# Editing an antibody against a YlxR domain protein

The target was a YlxR domain-containing protein from Bacillota, possibly a single domain of the full protein. The site considered here consisted mostly of strands and loops and was rich in arginine and lysine.

Target sequence: MMQNKRVPKRTCVACRESGDKRELLRIVRTPEGEVKIDPTGKLNGRGAYVCKNKECFEKLQKTHALDKAFKMSVGSEFFEEAFKELFGEQ

The binder was an antibody Fv, made of heavy-chain and light-chain variable domains.

Starting sequences: VH: QVQLQESGAGLVKPSETLSLTCGVAGGITSSDTWSWIRQPPGKGLEWIGEIFLKGGTSYNPSLKSRVTISVDTSKSQFSLKLSSVTAADTAVYYCARDVFPRRDGEPFDYWGQGTLVTVSS VL: DIQMTQSPSILSASVGDRVTITCRASQSVDDRLAWYQQKPGKAPTLVIYDADYLHSGVPSRFSGTESGTEFTLTISSLQPDDFATYYCQQSFGEAWTFGQGTKLEIK

Structure prediction before any mutation:
Amino acid sequence: MMQNKRVPKRTCVACRESGDKRELLRIVRTPEGEVKIDPTGKLNGRGAYVCKNKECFEKLQKTHALDKAFKMSVGSEFFEEAFKELFGEQ
Amino acid sequence: QVQLQESGAGLVKPSETLSLTCGVAGGITSSDTWSWIRQPPGKGLEWIGEIFLKGGTSYNPSLKSRVTISVDTSKSQFSLKLSSVTAADTAVYYCARDVFPRRDGEPFDYWGQGTLVTVSS
Amino acid sequence: DIQMTQSPSILSASVGDRVTITCRASQSVDDRLAWYQQKPGKAPTLVIYDADYLHSGVPSRFSGTESGTEFTLTISSLQPDDFATYYCQQSFGEAWTFGQGTKLEIK
Repeated sequence: MMQNKRVPKRTCVACRESGDKRELLRIVRTPEGEVKIDPTGKLNGRGAYVCKNKECFEKLQKTHALDKAFKMSVGSEFFEEAFKELFGEQ
Repeated sequence: QVQLQESGAGLVKPSETLSLTCGVAGGITSSDTWSWIRQPPGKGLEWIGEIFLKGGTSYNPSLKSRVTISVDTSKSQFSLKLSSVTAADTAVYYCARDVFPRRDGEPFDYWGQGTLVTVSS
Repeated sequence: DIQMTQSPSILSASVGDRVTITCRASQSVDDRLAWYQQKPGKAPTLVIYDADYLHSGVPSRFSGTESGTEFTLTISSLQPDDFATYYCQQSFGEAWTFGQGTKLEIK
């Protein structure tokens, strides 16, 4: 009596396209009020999902989409570290 | 366990400000979000807004111009003010805690018992 | 705002029945969907969170499912304690919204 599990879908907060959860990157606002990249999806907190590409990350910063999703200001320091971690400076 | 209890005037005149306080036994945690929800008699639930101590307030757009939610952590209380009330604001008002689950939703896991506020001349 | 539409508005059923209540979102809410039970004169109580996770202390006869923007609450074998009004609620958008409710009443 195996149940078929549907693959969870998530909406990219930058481009608003819906995709497989595994193809999107989770960003989390933790209970401590920190904003972090969550590659494994295991951190507690309010999540926002974004496509794993530079274009969508740049759009997040320009549109302040994370500020809206997390109901708090998300500063340039987060984006600077995220760009280094995810895309390198190349 | 967390226990919530609403208090405030049960009768408010039209055009005045509805003011309620939620006492939180067990204390107000900065890691959770604290909400007000209302239910007109015989009708459904309407989220009014929330406060996250580290991030601020968020309000239902239909009410945003009239709503203020605030917190006093030293008294373990958070409060609702709703200005310029009319008969349409008559409802049972609930305070609630919403938690950060390990996934993404924010369910309301603890509710106060509710308090009826009637707007009448 | 994201509108949540429940169906049916009223559901009549007998003890032992399998019942399903549906909630449809006007746009994607991912799985940020909760179900609440409310009995007359009492505050709502949490049943399901994140679309299909059972809240602590809730009987295993309750379950939730998700397909796109459609969510269901199922009670596999209705008990007397289950006659109540049920609400869905999304926590994806800027404003959180509830469905209008489904009253589950004895046939």

Residues are numbered sequentially along each chain, not by an antibody convention. All structures and outcomes were computed, and none was tested experimentally. Each mutant was made from, and compared with, the best design so far, called the template. The first template, the starting design, had no reliable placement on the target.

## 1. Heavy-chain Lys54→Thr + Asp104→Asn

These edits removed a positive charge from CDR-H2 and a negative one from CDR-H3, at positions with no assignable contacts. Predicted affinity fell. The mutant also lacked a reliable placement, leaving no structural explanation, and both edits were dropped.

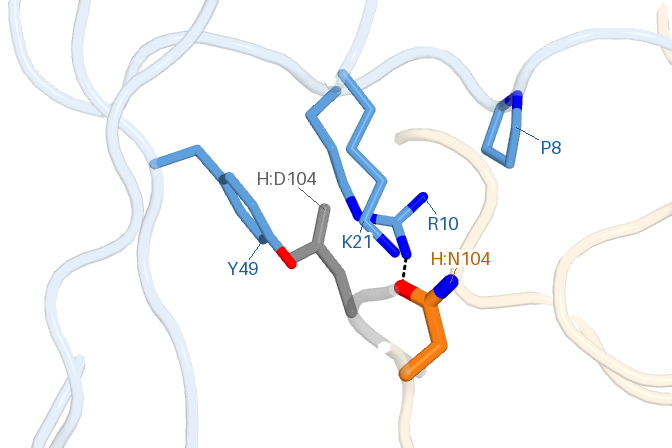
Heavy-chain Asp104→Asn, with the old binder overlaid on the new pose, the old side chain gray, the new one orange, and target Pro8, Arg10, Lys21 and Tyr49 blue. Throughout, dashed lines are the polar contacts of just the one model drawn; the text counts only contacts that most of the models share.

## 2. Heavy-chain Lys54→Arg + light-chain Arg32→Tyr

This mutant kept the CDR-H2 charge and exchanged a CDR-L1 charge for an aromatic ring, again with the original contacts unknown. The pair lowered predicted affinity and was discarded. No dependable binding geometry emerged to separate their effects.

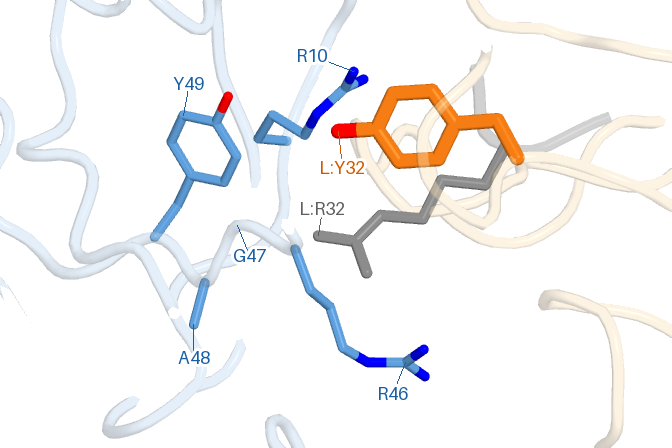
Light-chain Arg32→Tyr, shown with target Arg10, Arg46 and Tyr49.

## 3. Heavy-chain Asp104→Pro

Proline, which restricts the backbone, replaced the CDR-H3 aspartate, whose partners were undefined. Predicted affinity fell, so aspartate stayed. The placement remained uncertain, although losing an acid may have been unfavorable against so basic a target.

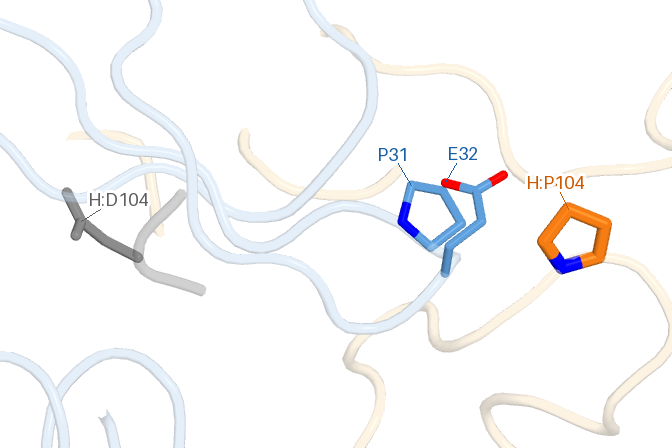
Heavy-chain Asp104→Pro with target Pro31 and Glu32, the old binder overlaid on the new pose.

## 4. Heavy-chain Pro101→Tyr + Pro107→Ala

Two CDR-H3 prolines without known contacts were replaced together. Predicted affinity rose, and this mutant became the template. The antibody could now be placed, yet neither new residue touched the target consistently. Removing prolines may have freed the loop to adopt a more suitable shape, but neither edit could be credited alone.

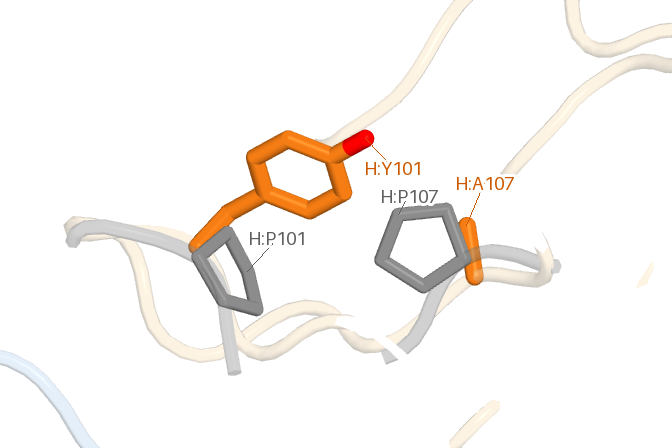
Heavy-chain Pro101→Tyr + Pro107→Ala, with no target residue near enough to draw.

## 5. Heavy-chain Arg103→Gly + light-chain Tyr53→Phe

Heavy-chain Arg103 made a backbone hydrogen bond to target Arg10, while light-chain Tyr53, in CDR-L2, had no lasting contact. A fall in predicted affinity ruled out the pair. The mutant lost its defined placement, perhaps because glycine loosened CDR-H3, though the missing tyrosine hydroxyl could also have mattered.

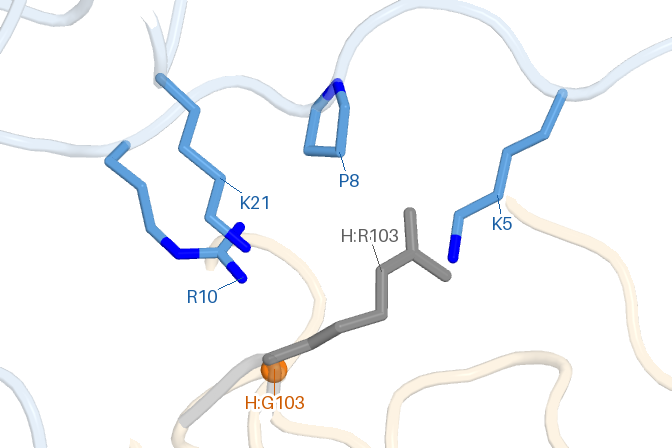
Heavy-chain Arg103→Gly, shown with target Lys5, Pro8, Arg10 and Lys21.

## 6. Heavy-chain Thr29→Ser

This edit removed a methyl group from a CDR-H1 residue with no persistent target contact. Predicted affinity was essentially unchanged, and the template was retained. Serine was equally uninvolved, suggesting that the methyl mattered little.

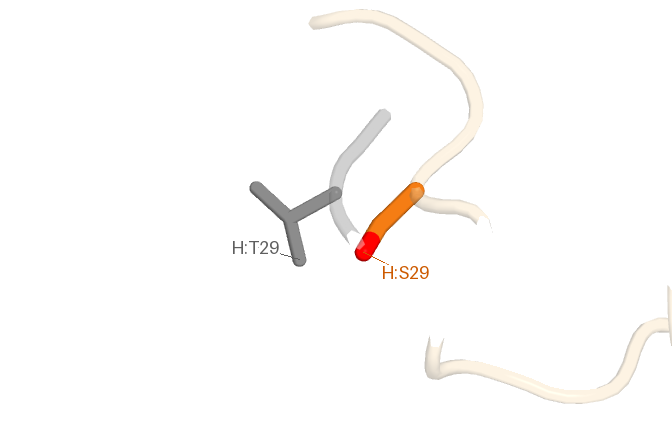
Heavy-chain Thr29→Ser, with no target residue within drawing range.

## 7. Heavy-chain Arg102→Lys

Arg102, in CDR-H3, only grazed target Lys21, Gly41, Lys42 and Asn44. With lysine in its place, predicted affinity rose sharply, and the edit was carried forward. Lysine made no stable contact, and heavy-chain Asp104 lost its salt bridge to target Arg10 and its packing against target Tyr49. Lost contacts alone did not explain the gain. Since the charge was conserved, removing the broad guanidinium group may have let the loop settle differently.

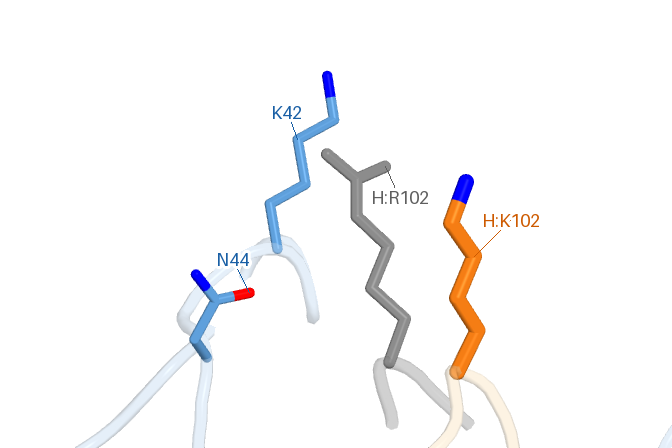
Heavy-chain Arg102→Lys, shown with target Lys42 and Asn44.

## 8. Heavy-chain Trp34→Phe

A smaller aromatic replaced a CDR-H1 tryptophan that had no regular target partner. Predicted affinity fell steeply, and tryptophan was kept. Phenylalanine found no partner either, but heavy-chain Asp104 regained its salt bridge to target Arg10 and its packing against target Tyr49. Heavy-chain Arg103 also came close to target Arg10, a like charge. The larger ring may therefore have supported the arrangement of CDR-H3 from within the antibody.

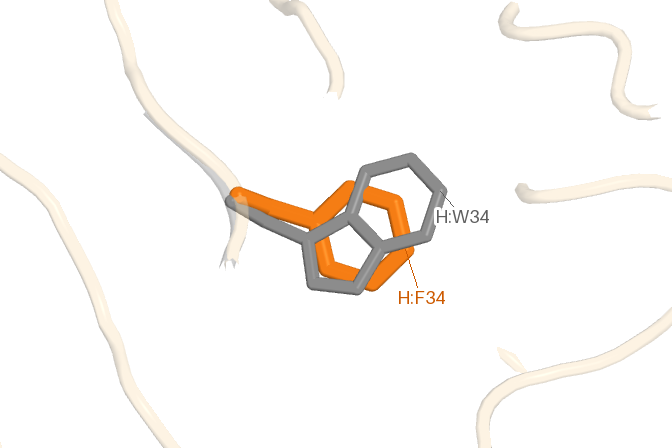
Heavy-chain Trp34→Phe, with no target residue close enough to show.

## 9. Light-chain Asp30→Thr

Asp30, in CDR-L1, rested against target Arg10 and hydrogen-bonded to both the backbone and side chain of target Thr11. Threonine caused a large fall in predicted affinity and was rejected. It merely brushed target Lys9, Arg10 and Thr11. Elsewhere, light-chain Glu94 lost its backbone hydrogen bond to target Lys71, and heavy-chain Asp104 packed against target Tyr49. A single hydroxyl probably could not replace a carboxylate, which offers two acceptor oxygens and a charge suited to this basic strand.

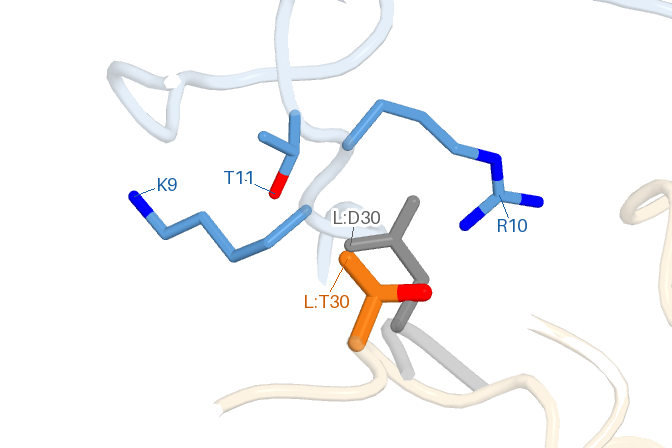
Light-chain Asp30→Thr, shown with target Lys9, Arg10 and Thr11.

## 10. Heavy-chain Lys54→Ser + light-chain Asp30→Ser

Serine replaced both heavy-chain Lys54, which lay against target Glu32 and Gly33, and light-chain Asp30, the partner of target Arg10 and Thr11. Predicted affinity fell greatly, and neither edit survived. The mutant could not be placed reliably. Loss of the carboxylate was a plausible cause, given the preceding mutant, but shortening the lysine may have contributed.

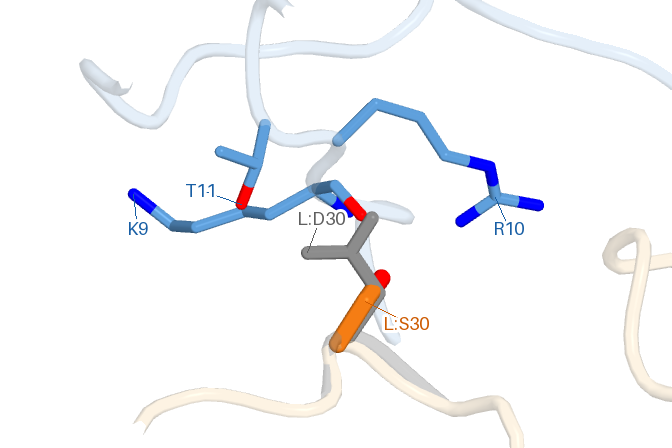
Light-chain Asp30→Ser, overlaid on the template's pose beside target Lys9, Arg10 and Thr11.

## 11. Heavy-chain Tyr101→Leu

Tyr101, which had no sustained target contact, was exchanged for an aliphatic residue. The edit lowered predicted affinity, so tyrosine remained. Leucine likewise held no contact, while heavy-chain Asp104 again packed against target Tyr49. This suggested that the antibody's tyrosine helped to shape CDR-H3.

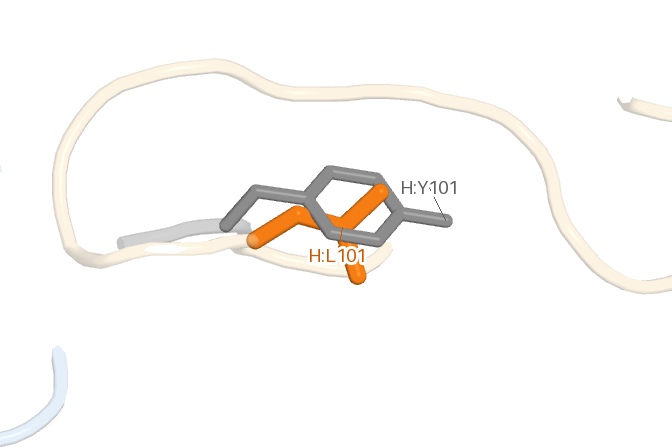
Heavy-chain Tyr101→Leu, with no target residue near enough to appear.

## 12. Heavy-chain Asp104→Lys + light-chain Asp50→Glu

In the template, heavy-chain Asp104 formed a salt bridge with target Arg26 and a hydrogen bond to target Tyr49. Light-chain Asp50, in CDR-L2, had no consistent partner. Predicted affinity fell sharply, and the pair was discarded. No reliable placement remained. Reversing a charge beside an arginine was the likelier cause, although the edits were not tested separately.

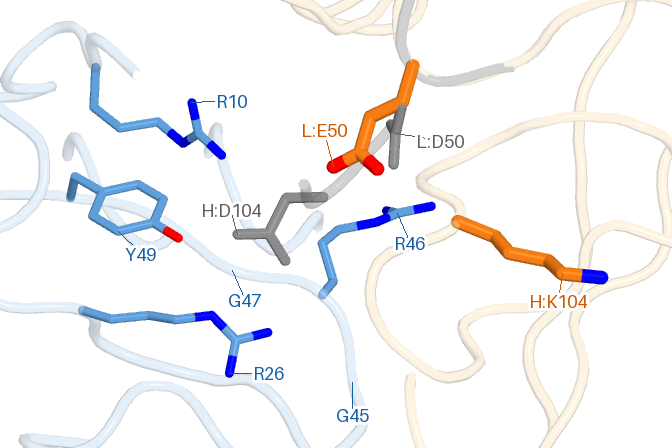
Heavy-chain Asp104→Lys + light-chain Asp50→Glu, overlaid on the template's pose with target Arg10, Arg26, Arg46 and Tyr49.

## 13. Light-chain Ser28→Phe

A bulky ring replaced a CDR-L1 serine that lightly touched target Thr11. The result was a steep fall in predicted affinity, and serine stayed. The mutant's placement became uncertain, possibly because phenylalanine crowded the polar contacts made by nearby light-chain Asp30.

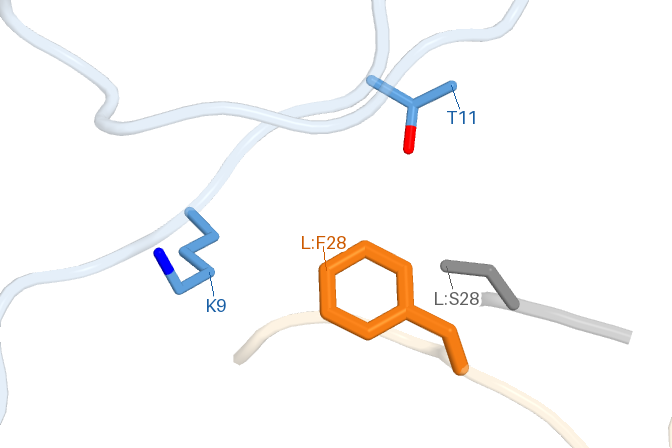
Light-chain Ser28→Phe, shown with target Lys9 and Thr11.

## 14. Heavy-chain Ser58→Glu

Ser58, in CDR-H2, sat against target Lys71, and the edit put an acid at this position. Predicted affinity fell far below that of the template, which was retained. Without a dependable placement, no new salt bridge could be established. Glutamate may have been too long, or been repelled by the antibody's own acidic residues.

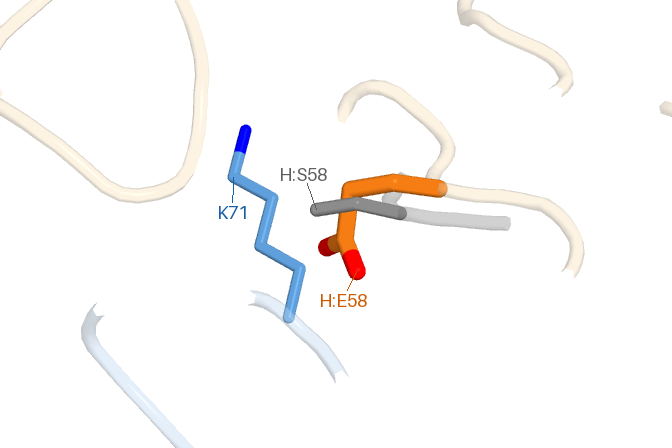
Heavy-chain Ser58→Glu, shown with target Lys71.

## 15. Heavy-chain Arg103→Ser + light-chain Asp52→Ala

Heavy-chain Arg103 made its backbone hydrogen bond to target Arg10, whereas light-chain Asp52, in CDR-L2, had no stable contact. Together the edits lowered predicted affinity, and both were dropped. Serine preserved the backbone bond and alanine gained no partner, so the contacts did not explain the fall.

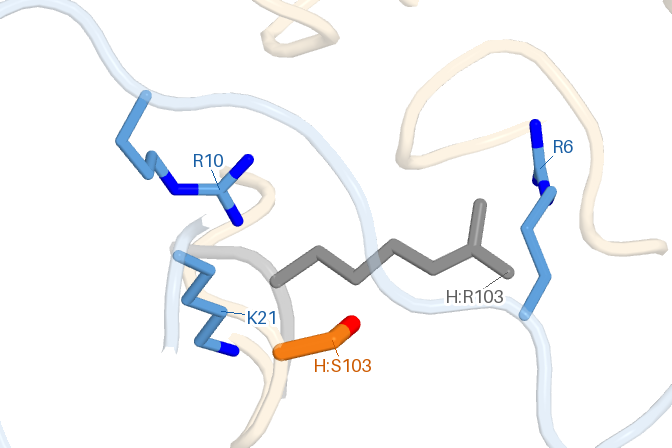
Heavy-chain Arg103→Ser, shown with target Arg6, Arg10 and Lys21.

## 16. Heavy-chain Thr33→Val

Thr33, in CDR-H1, made glancing contact with target Arg29 and Arg46, and valine replaced its hydroxyl with a methyl group. Predicted affinity rose, making this mutant the template. Valine touched the same residues just as lightly. The contacts offered no explanation, though a nonpolar group may have packed better within the antibody.

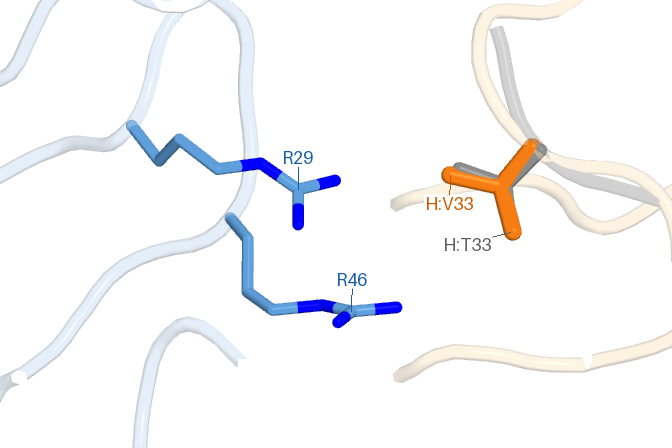
Heavy-chain Thr33→Val, shown with target Arg29 and Arg46.

## The resulting design

The best design was mutant 16, carrying heavy-chain Thr33→Val + Pro101→Tyr + Arg102→Lys + Pro107→Ala. Its predicted affinity was far above that of the start, and its interface was modelled with moderate confidence.

Its sequences: VH: QVQLQESGAGLVKPSETLSLTCGVAGGITSSDVWSWIRQPPGKGLEWIGEIFLKGGTSYNPSLKSRVTISVDTSKSQFSLKLSSVTAADTAVYYCARDVFYKRDGEAFDYWGQGTLVTVSS VL: DIQMTQSPSILSASVGDRVTITCRASQSVDDRLAWYQQKPGKAPTLVIYDADYLHSGVPSRFSGTESGTEFTLTISSLQPDDFATYYCQQSFGEAWTFGQGTKLEIK

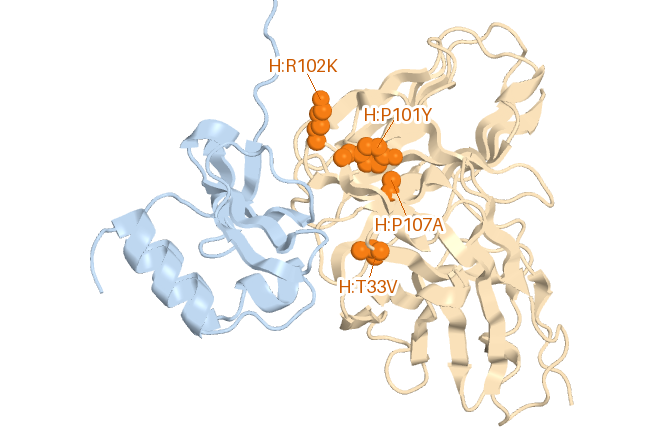
The whole complex, with the target pale blue, the binder pale orange and the side chains that differ from the start as orange spheres.

## What the predictions favored

The predictions favored acidic side chains facing the target's basic residues. Heavy-chain Glu50 formed salt bridges with target Arg46 and Lys71, heavy-chain Glu106 with target Arg46, and heavy-chain Asp104 with target Arg26, while also hydrogen-bonding to target Tyr49. Light-chain Asp31 paired with target Arg10, and light-chain Asp52 and Glu66 with target Arg6. The clearest single-edit evidence supported aspartate at light-chain position 30, which joined light-chain Ser28 in hydrogen-bonding to target Thr11.

Aromatic residues supplied packing, although these positions were never varied. Heavy-chain Phe52 lay against target Arg29, Pro31 and Gly33, and heavy-chain Phe100 against target Gly45 and Arg46. Light-chain Phe92 and Trp96 met target Thr11 and Lys71, respectively. Behind the contacts, the predictions preferred heavy-chain Val33, Trp34, Tyr101 and Lys102, probably for their influence on loop shape.

The predictions argued against removing the acid at light-chain position 30 or heavy-chain position 104, and against keeping the proline pair at heavy-chain positions 101 and 107. They also favored small serines at light-chain position 28 and heavy-chain position 58, where a bulky ring and a seemingly complementary acid, respectively, each lowered predicted affinity sharply.